Biochemist: Which surface of the target does this binder cover?

Structural biologist: A mostly helical face near the start of the target chain, with both hydrophobic and polar side chains. The target is RNA polymerase subunit sigma-70 from Alphaproteobacteria, possibly just one domain of it. Every structure and binding effect here is computed, not measured.

Biochemist: The target sequence is: MDFKAVLQENGAMLSRIVSSYEADPALQQELLQDVSLALWQALPTYRGTGSLKGFMAKVAQNRCISHVGRAVRQPRKAELDDNMVSATAGPEETVSKQQQREHLLGAVRNLPLPLRQVTTLALEGFSHREIGEALNISENNAMVRFSRAKSALKKSLSSRSEGGAGL

The starting minibinder, 78 residues long, is: MKEEKFIKALRKIIKRKGPKHPELYDKYAREAFKALKEKDEKRIVEVAQKVSKESGSLLDFFNFLAFALEAYEAEEEE

Predicted starting complex, target first:
């Protein structure tokens, strides 16, 4: 397995997974290091029948969960009012979509870990079956957790819209 | 000589892939080469952290690491 090709093809996914678990830039760098070293050591031994992308997402998420378990928390003060600027940053949708993604990412970080795990993978395009394989849970369990996650996100984003949230 | 071939290979990859902060990749190229020559996985990851930290982009972490590994492999095969 070619580690450099894997990083080139999946770096964006790995970045987004890390961002789902950590908001503090300095702690993100520690988590990036942990994830990359774990992948470097794990990829030569990958011989499973599941997708390589799913295997990588599982390795990355496991490191993220361990990271969160050390009680490292994101700075809560930076995310609320300063980042909820009006969505009309220009005639094109590029800036508005970035702001929407950033607001969603903040809501994802506030999910309980079991719901966050499913949501993070679903946002990367994994099916419920693939999520179940990666998390070692049933496809149905993945579906139920994602349904709960969507409800929790809807409530979180609705609360912000009552306060002016532009998610 | 080997270092210069690495830097040339890395610049070629940077031009091909078009990352948003190519100047940072070039800035840390020599440090990356030394880490790879020493086969120091932790050190090369630390160099990628420097790039990512200065660019403000987590993606640059993975991109730089991948590009440096590709450039080193190309230089080693010659």

That is our reference until something scores above it. What happens in the first round, with L58Q?

Structural biologist: Leu58, on binder helix 4, rests against target Gln28 and Leu32. The substitution is predicted to diminish binding sharply, and no reliable bound model emerges. A polar amide is probably a poor partner for that target leucine.

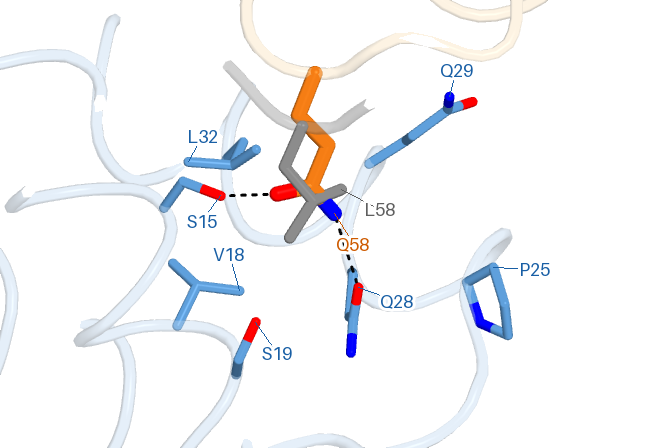
L58Q near target Gln28 and Leu32, with the old side chain gray, the new one orange and target residues blue. In every panel, a dashed line is a polar contact in that particular model; the text follows the consensus of the predictions, so the two can differ.

Biochemist: What about F61M?

Structural biologist: Phe61, on the same helix, lies against target Leu32 and Ser36. Methionine scores far below the reference, and the binder cannot be placed with confidence. A flexible chain may fill this space less well than a flat ring.

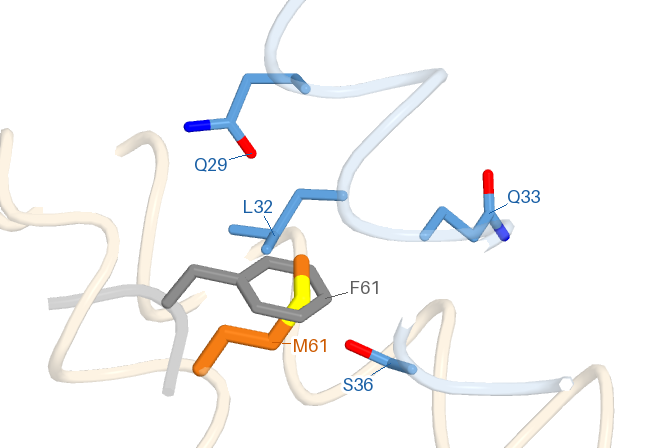
F61M with target Gln29, Leu32, Gln33 and Ser36.

Biochemist: And F67V, further along helix 4?

Structural biologist: Phe67 only grazes target Gln8, yet valine is predicted to be harmful, leaving the docking uncertain. So faint a contact doesn't explain the loss.

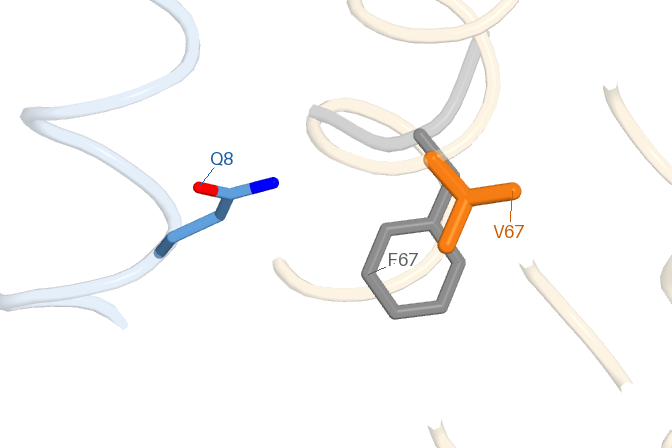
F67V beside target Gln8.

Biochemist: How do F61I and E73N fare together?

Structural biologist: Phe61 touches target Leu32 and Ser36, while Glu73, also on helix 4, forms a salt bridge with target Lys4 near the like-charged Asp2. The pair is predicted to be strongly deleterious, with no dependable pose. Losing the ring, the salt bridge or both could be responsible.

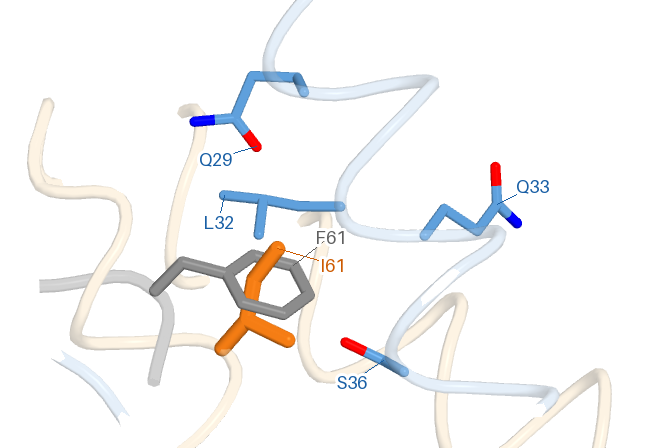
F61I with target Gln29, Leu32, Gln33 and Ser36.

Biochemist: What does F61H do?

Structural biologist: It replaces the same phenyl ring against target Leu32 and Ser36, and is predicted to boost binding, so this design becomes the reference. His61 still touches Leu32 and now hydrogen bonds to Ser36. Nearby, binder Val45 gains target Ser36, and binder Phe62 trades target Leu7 for Val35. Histidine plausibly suits this partly polar spot by keeping a flat ring while giving the serine hydroxyl a partner.

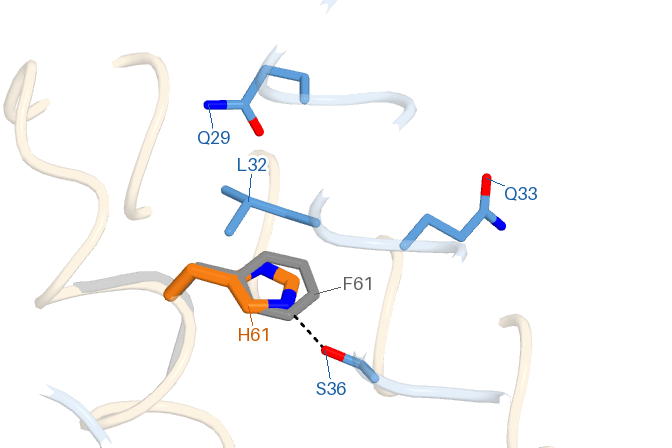
F61H with target Gln29, Leu32, Gln33 and Ser36.

Biochemist: How about S52T, on helix 3?

Structural biologist: Ser52 hydrogen bonds to target Gln29. Threonine scores below the reference. It touches Gln29 without that bond, and binder Phe62 loses target Val35. The added methyl may turn the hydroxyl away from its partner.

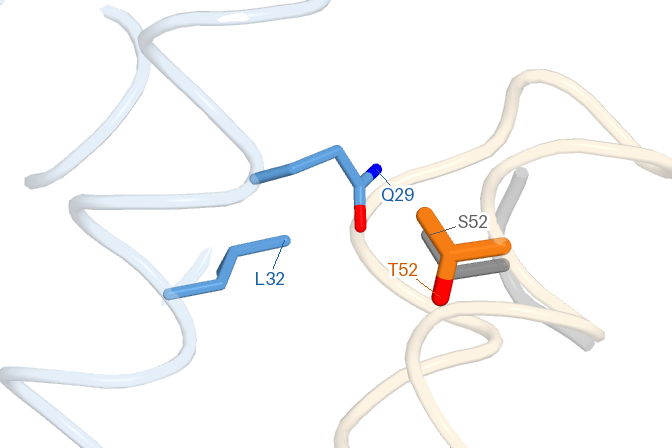
S52T near target Gln29 and Leu32.

Biochemist: What comes of L59D?

Structural biologist: Leu59, on helix 4, covers target Gly11 and Ala12. Aspartate is predicted to diminish binding. It makes a hydrogen bond to target Ser15, but among other shifts binder Leu58 loses target Ser15 and Val18, and binder Val45 loses target Trp40. The new bond probably cannot repay the lost hydrophobic cover.

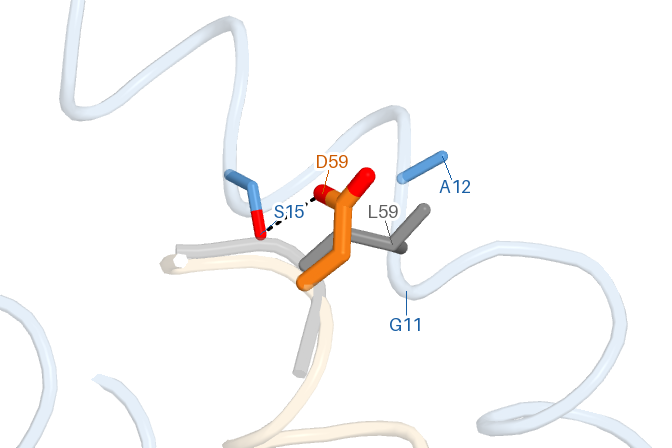
L59D with target Gly11, Ala12 and Ser15.

Biochemist: And E78L?

Structural biologist: Glu78, in the loop that ends the binder, has no lasting contact with the target. The substitution is predicted to be neutral and is not kept. Leucine finds no steady partner either, which is presumably why little changes.

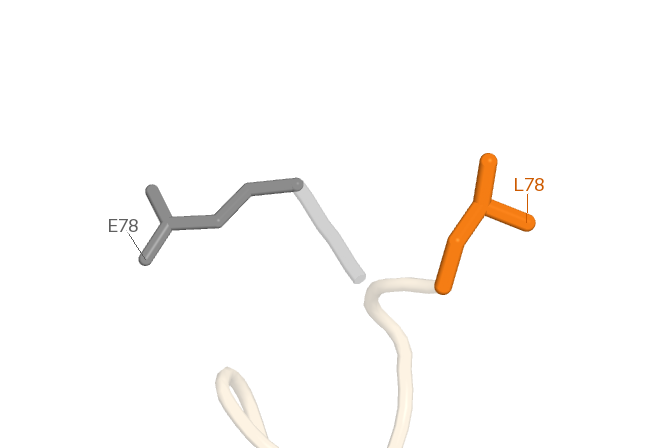
E78L, with the old binder laid onto the new pose and no target residue close enough to draw.

Biochemist: What happens with L58V?

Structural biologist: In the current reference, Leu58 meets target Ser15, Val18, Gln28 and Leu32. Valine is predicted to be harmless but offers no clear gain, so leucine stays. Val58 holds all those contacts except Gln28, suggesting that a smaller aliphatic group serves here where polar glutamine does not.

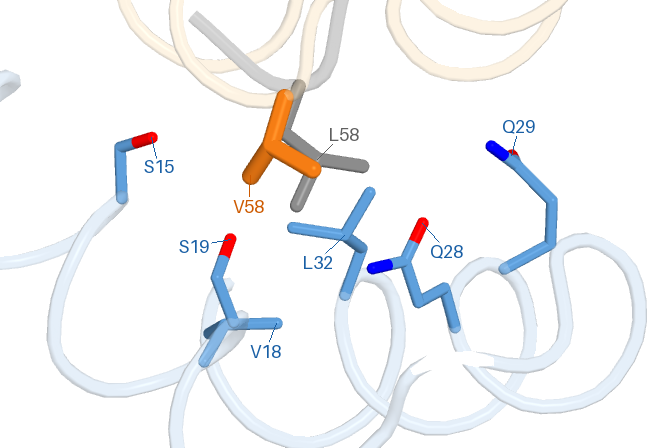
L58V among target Ser15, Val18, Gln28 and Leu32.

Biochemist: And the round combining E46V with L58F?

Structural biologist: Glu46, on helix 3, just brushes target Gln33, and Leu58 occupies that same patch around target Val18 and Leu32. The design scores far below the reference and yields no trustworthy complex. Phenylalanine may be too bulky for the patch, though neither substitution is tested alone.

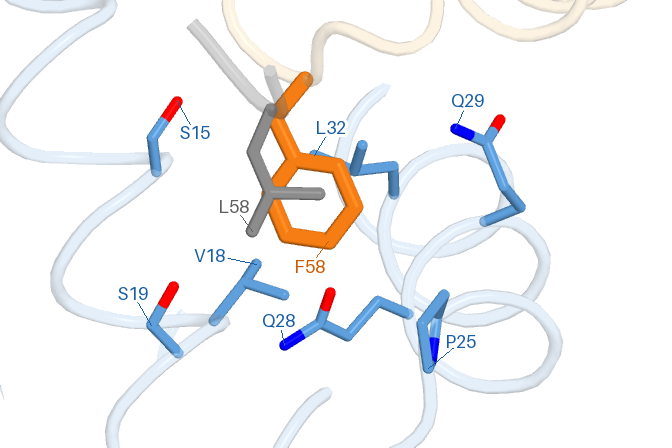
L58F among target Ser15, Val18, Gln28 and Leu32.

Biochemist: What about L69R?

Structural biologist: Leu69, on helix 4, nestles against target Phe3, Lys4 and Trp40. Arginine is predicted to be very harmful, and the binder's position becomes uncertain. The likely trouble is a positive charge in a largely hydrophobic site beside a lysine.

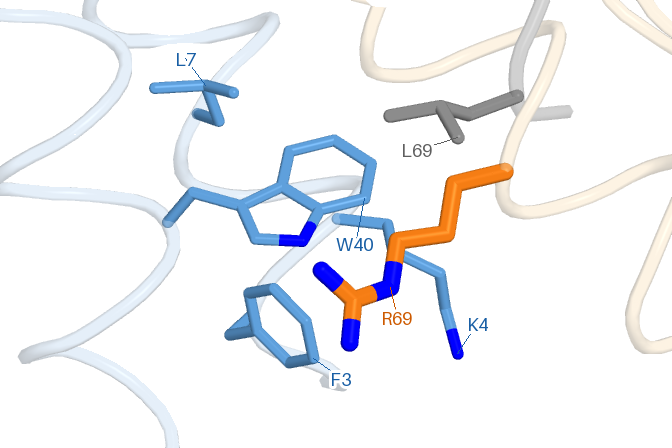
L69R with target Phe3, Lys4, Leu7 and Trp40.

Biochemist: How does L69K compare?

Structural biologist: It replaces the same leucine against target Phe3, Lys4 and Trp40, and is also predicted to be strongly deleterious. Again no pose is reliable. Two differently shaped cations faring alike points toward charge as the cause.

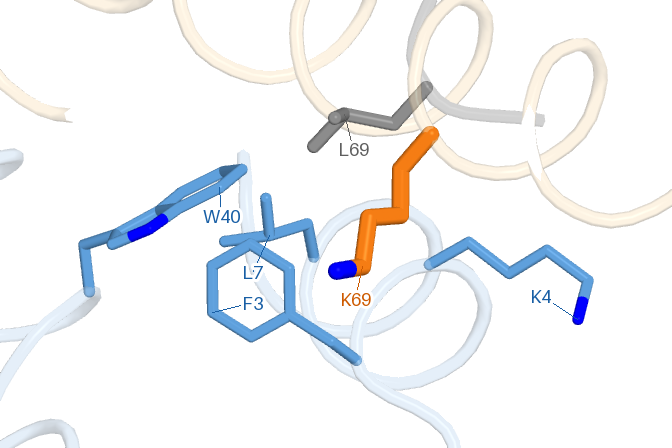
L69K with target Phe3, Lys4, Leu7 and Trp40.

Biochemist: And next door, E70V?

Structural biologist: Glu70 leans on target Lys4 and hydrogen bonds to target Gln8. Valine scores below the reference. It keeps the Lys4 contact but cannot make the bond, and binder Phe67 also loses touch with Gln8. This spot seems to prefer a polar partner.

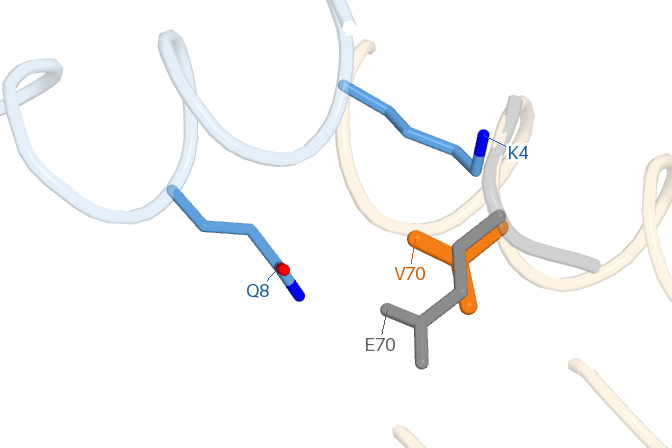
E70V near target Lys4 and Gln8.

Biochemist: What do E41I and L69M do together?

Structural biologist: Glu41, on helix 3, touches target Trp40, and Leu69 meets target Phe3, Lys4 and Trp40. The pair is predicted to boost binding greatly, and both enter the reference. Ile41 lies against target Leu37 and Trp40, while Met69 keeps Phe3 and Lys4 but leaves Trp40. Binder Leu65 gains target Phe3, although binder Ile44 and Val45 lose target Trp40, and Val45 also loses Leu37. Isoleucine may match that hydrophobic surface better than glutamate, and methionine avoids adding charge, but the credit cannot be divided.

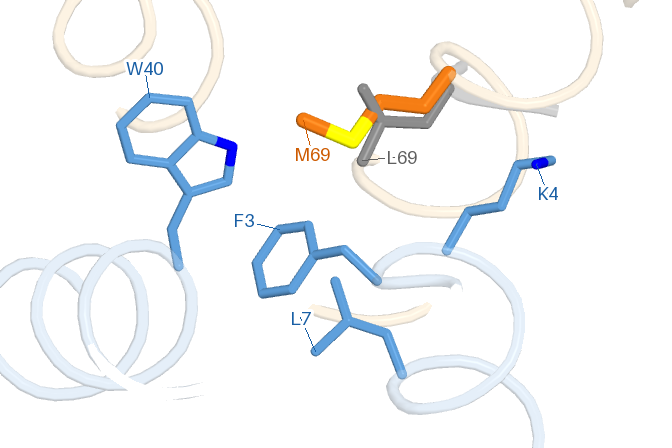
L69M with target Phe3, Lys4, Leu7 and Trp40.

Biochemist: What about I41E with H61W?

Structural biologist: Ile41 covers target Leu37 and Trp40, while His61 touches target Leu32 and bonds to Ser36. This combination is predicted to diminish binding severely, with no credible bound arrangement. Earlier designs dock with Glu41, so an oversized tryptophan is a reasonable suspect, but losing isoleucine may contribute too.

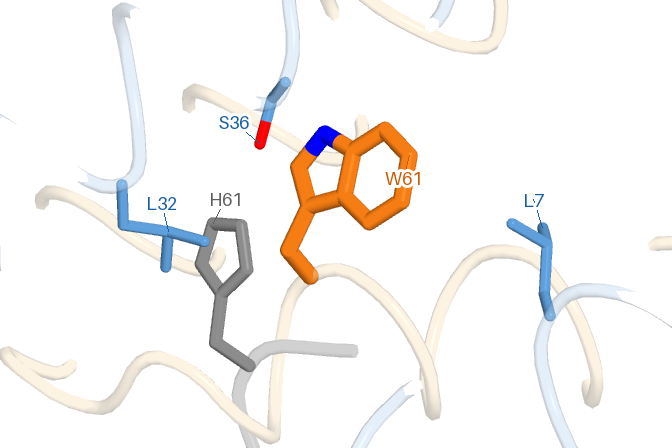
H61W near target Leu7, Leu32 and Ser36.

Biochemist: And Q49L?

Structural biologist: Gln49, on helix 3, hydrogen bonds to the backbone of target Gln29 and touches target Gln33. Leucine is predicted to be beneficial and joins the reference. It gives up the bond but fits against target Gln29, Leu32 and Gln33, while binder Lys53 gains contact with Gln29. Extra nonpolar packing around Leu32 probably outweighs the lost bond.

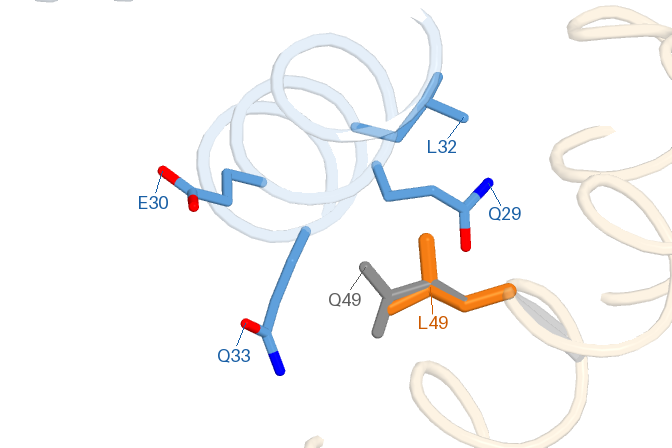
Q49L with target Gln29, Glu30, Leu32 and Gln33.

Biochemist: Which design comes out best overall?

Structural biologist: The one carrying E41I, Q49L, F61H and L69M. It scores far above the start, and its interface is modelled with confidence.

Its sequence is: MKEEKFIKALRKIIKRKGPKHPELYDKYAREAFKALKEKDIKRIVEVALKVSKESGSLLDHFNFLAFAMEAYEAEEEE

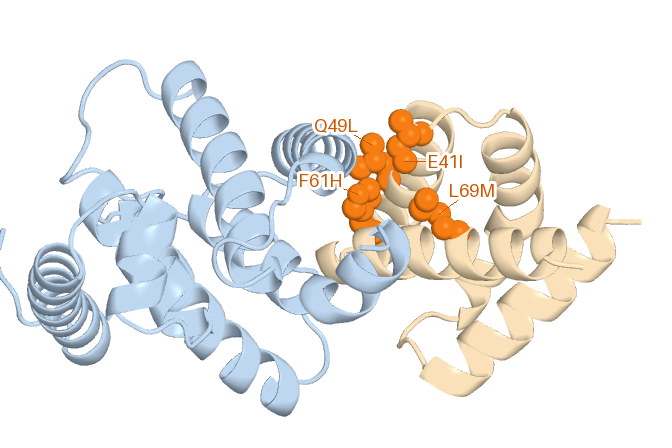
The whole final complex, with the target pale blue, the binder pale orange and the side chains changed by E41I, Q49L, F61H and L69M as orange spheres.

Biochemist: So what does this target want from a binder?

Structural biologist: The predictions favor hydrophobic packing from binder helices 3 and 4. Binder Leu49, Leu58 and Phe62 surround target Leu32, with valine also tolerated at 58, and binder Leu59 covers target Gly11 and Ala12. Binder Ile41 and Met69, favored as a pair, meet target Trp40 and Phe3 respectively.

They also favor a few well-placed polar groups: the compact ring of binder His61 bonding to target Ser36, binder Ser52 to target Gln29, and binder Glu70 to target Gln8. Binder Glu73 keeps its salt bridge to target Lys4, though its own worth is never isolated.

On the binder, they argue against positive charge at 69, glutamine at 58, aspartate at 59, methionine at 61, valine at 67, and losing the hydrogen bonds at 52 or 70. Phenylalanine at 58 and isoleucine or tryptophan at 61 also look risky, though that evidence comes only from paired substitutions.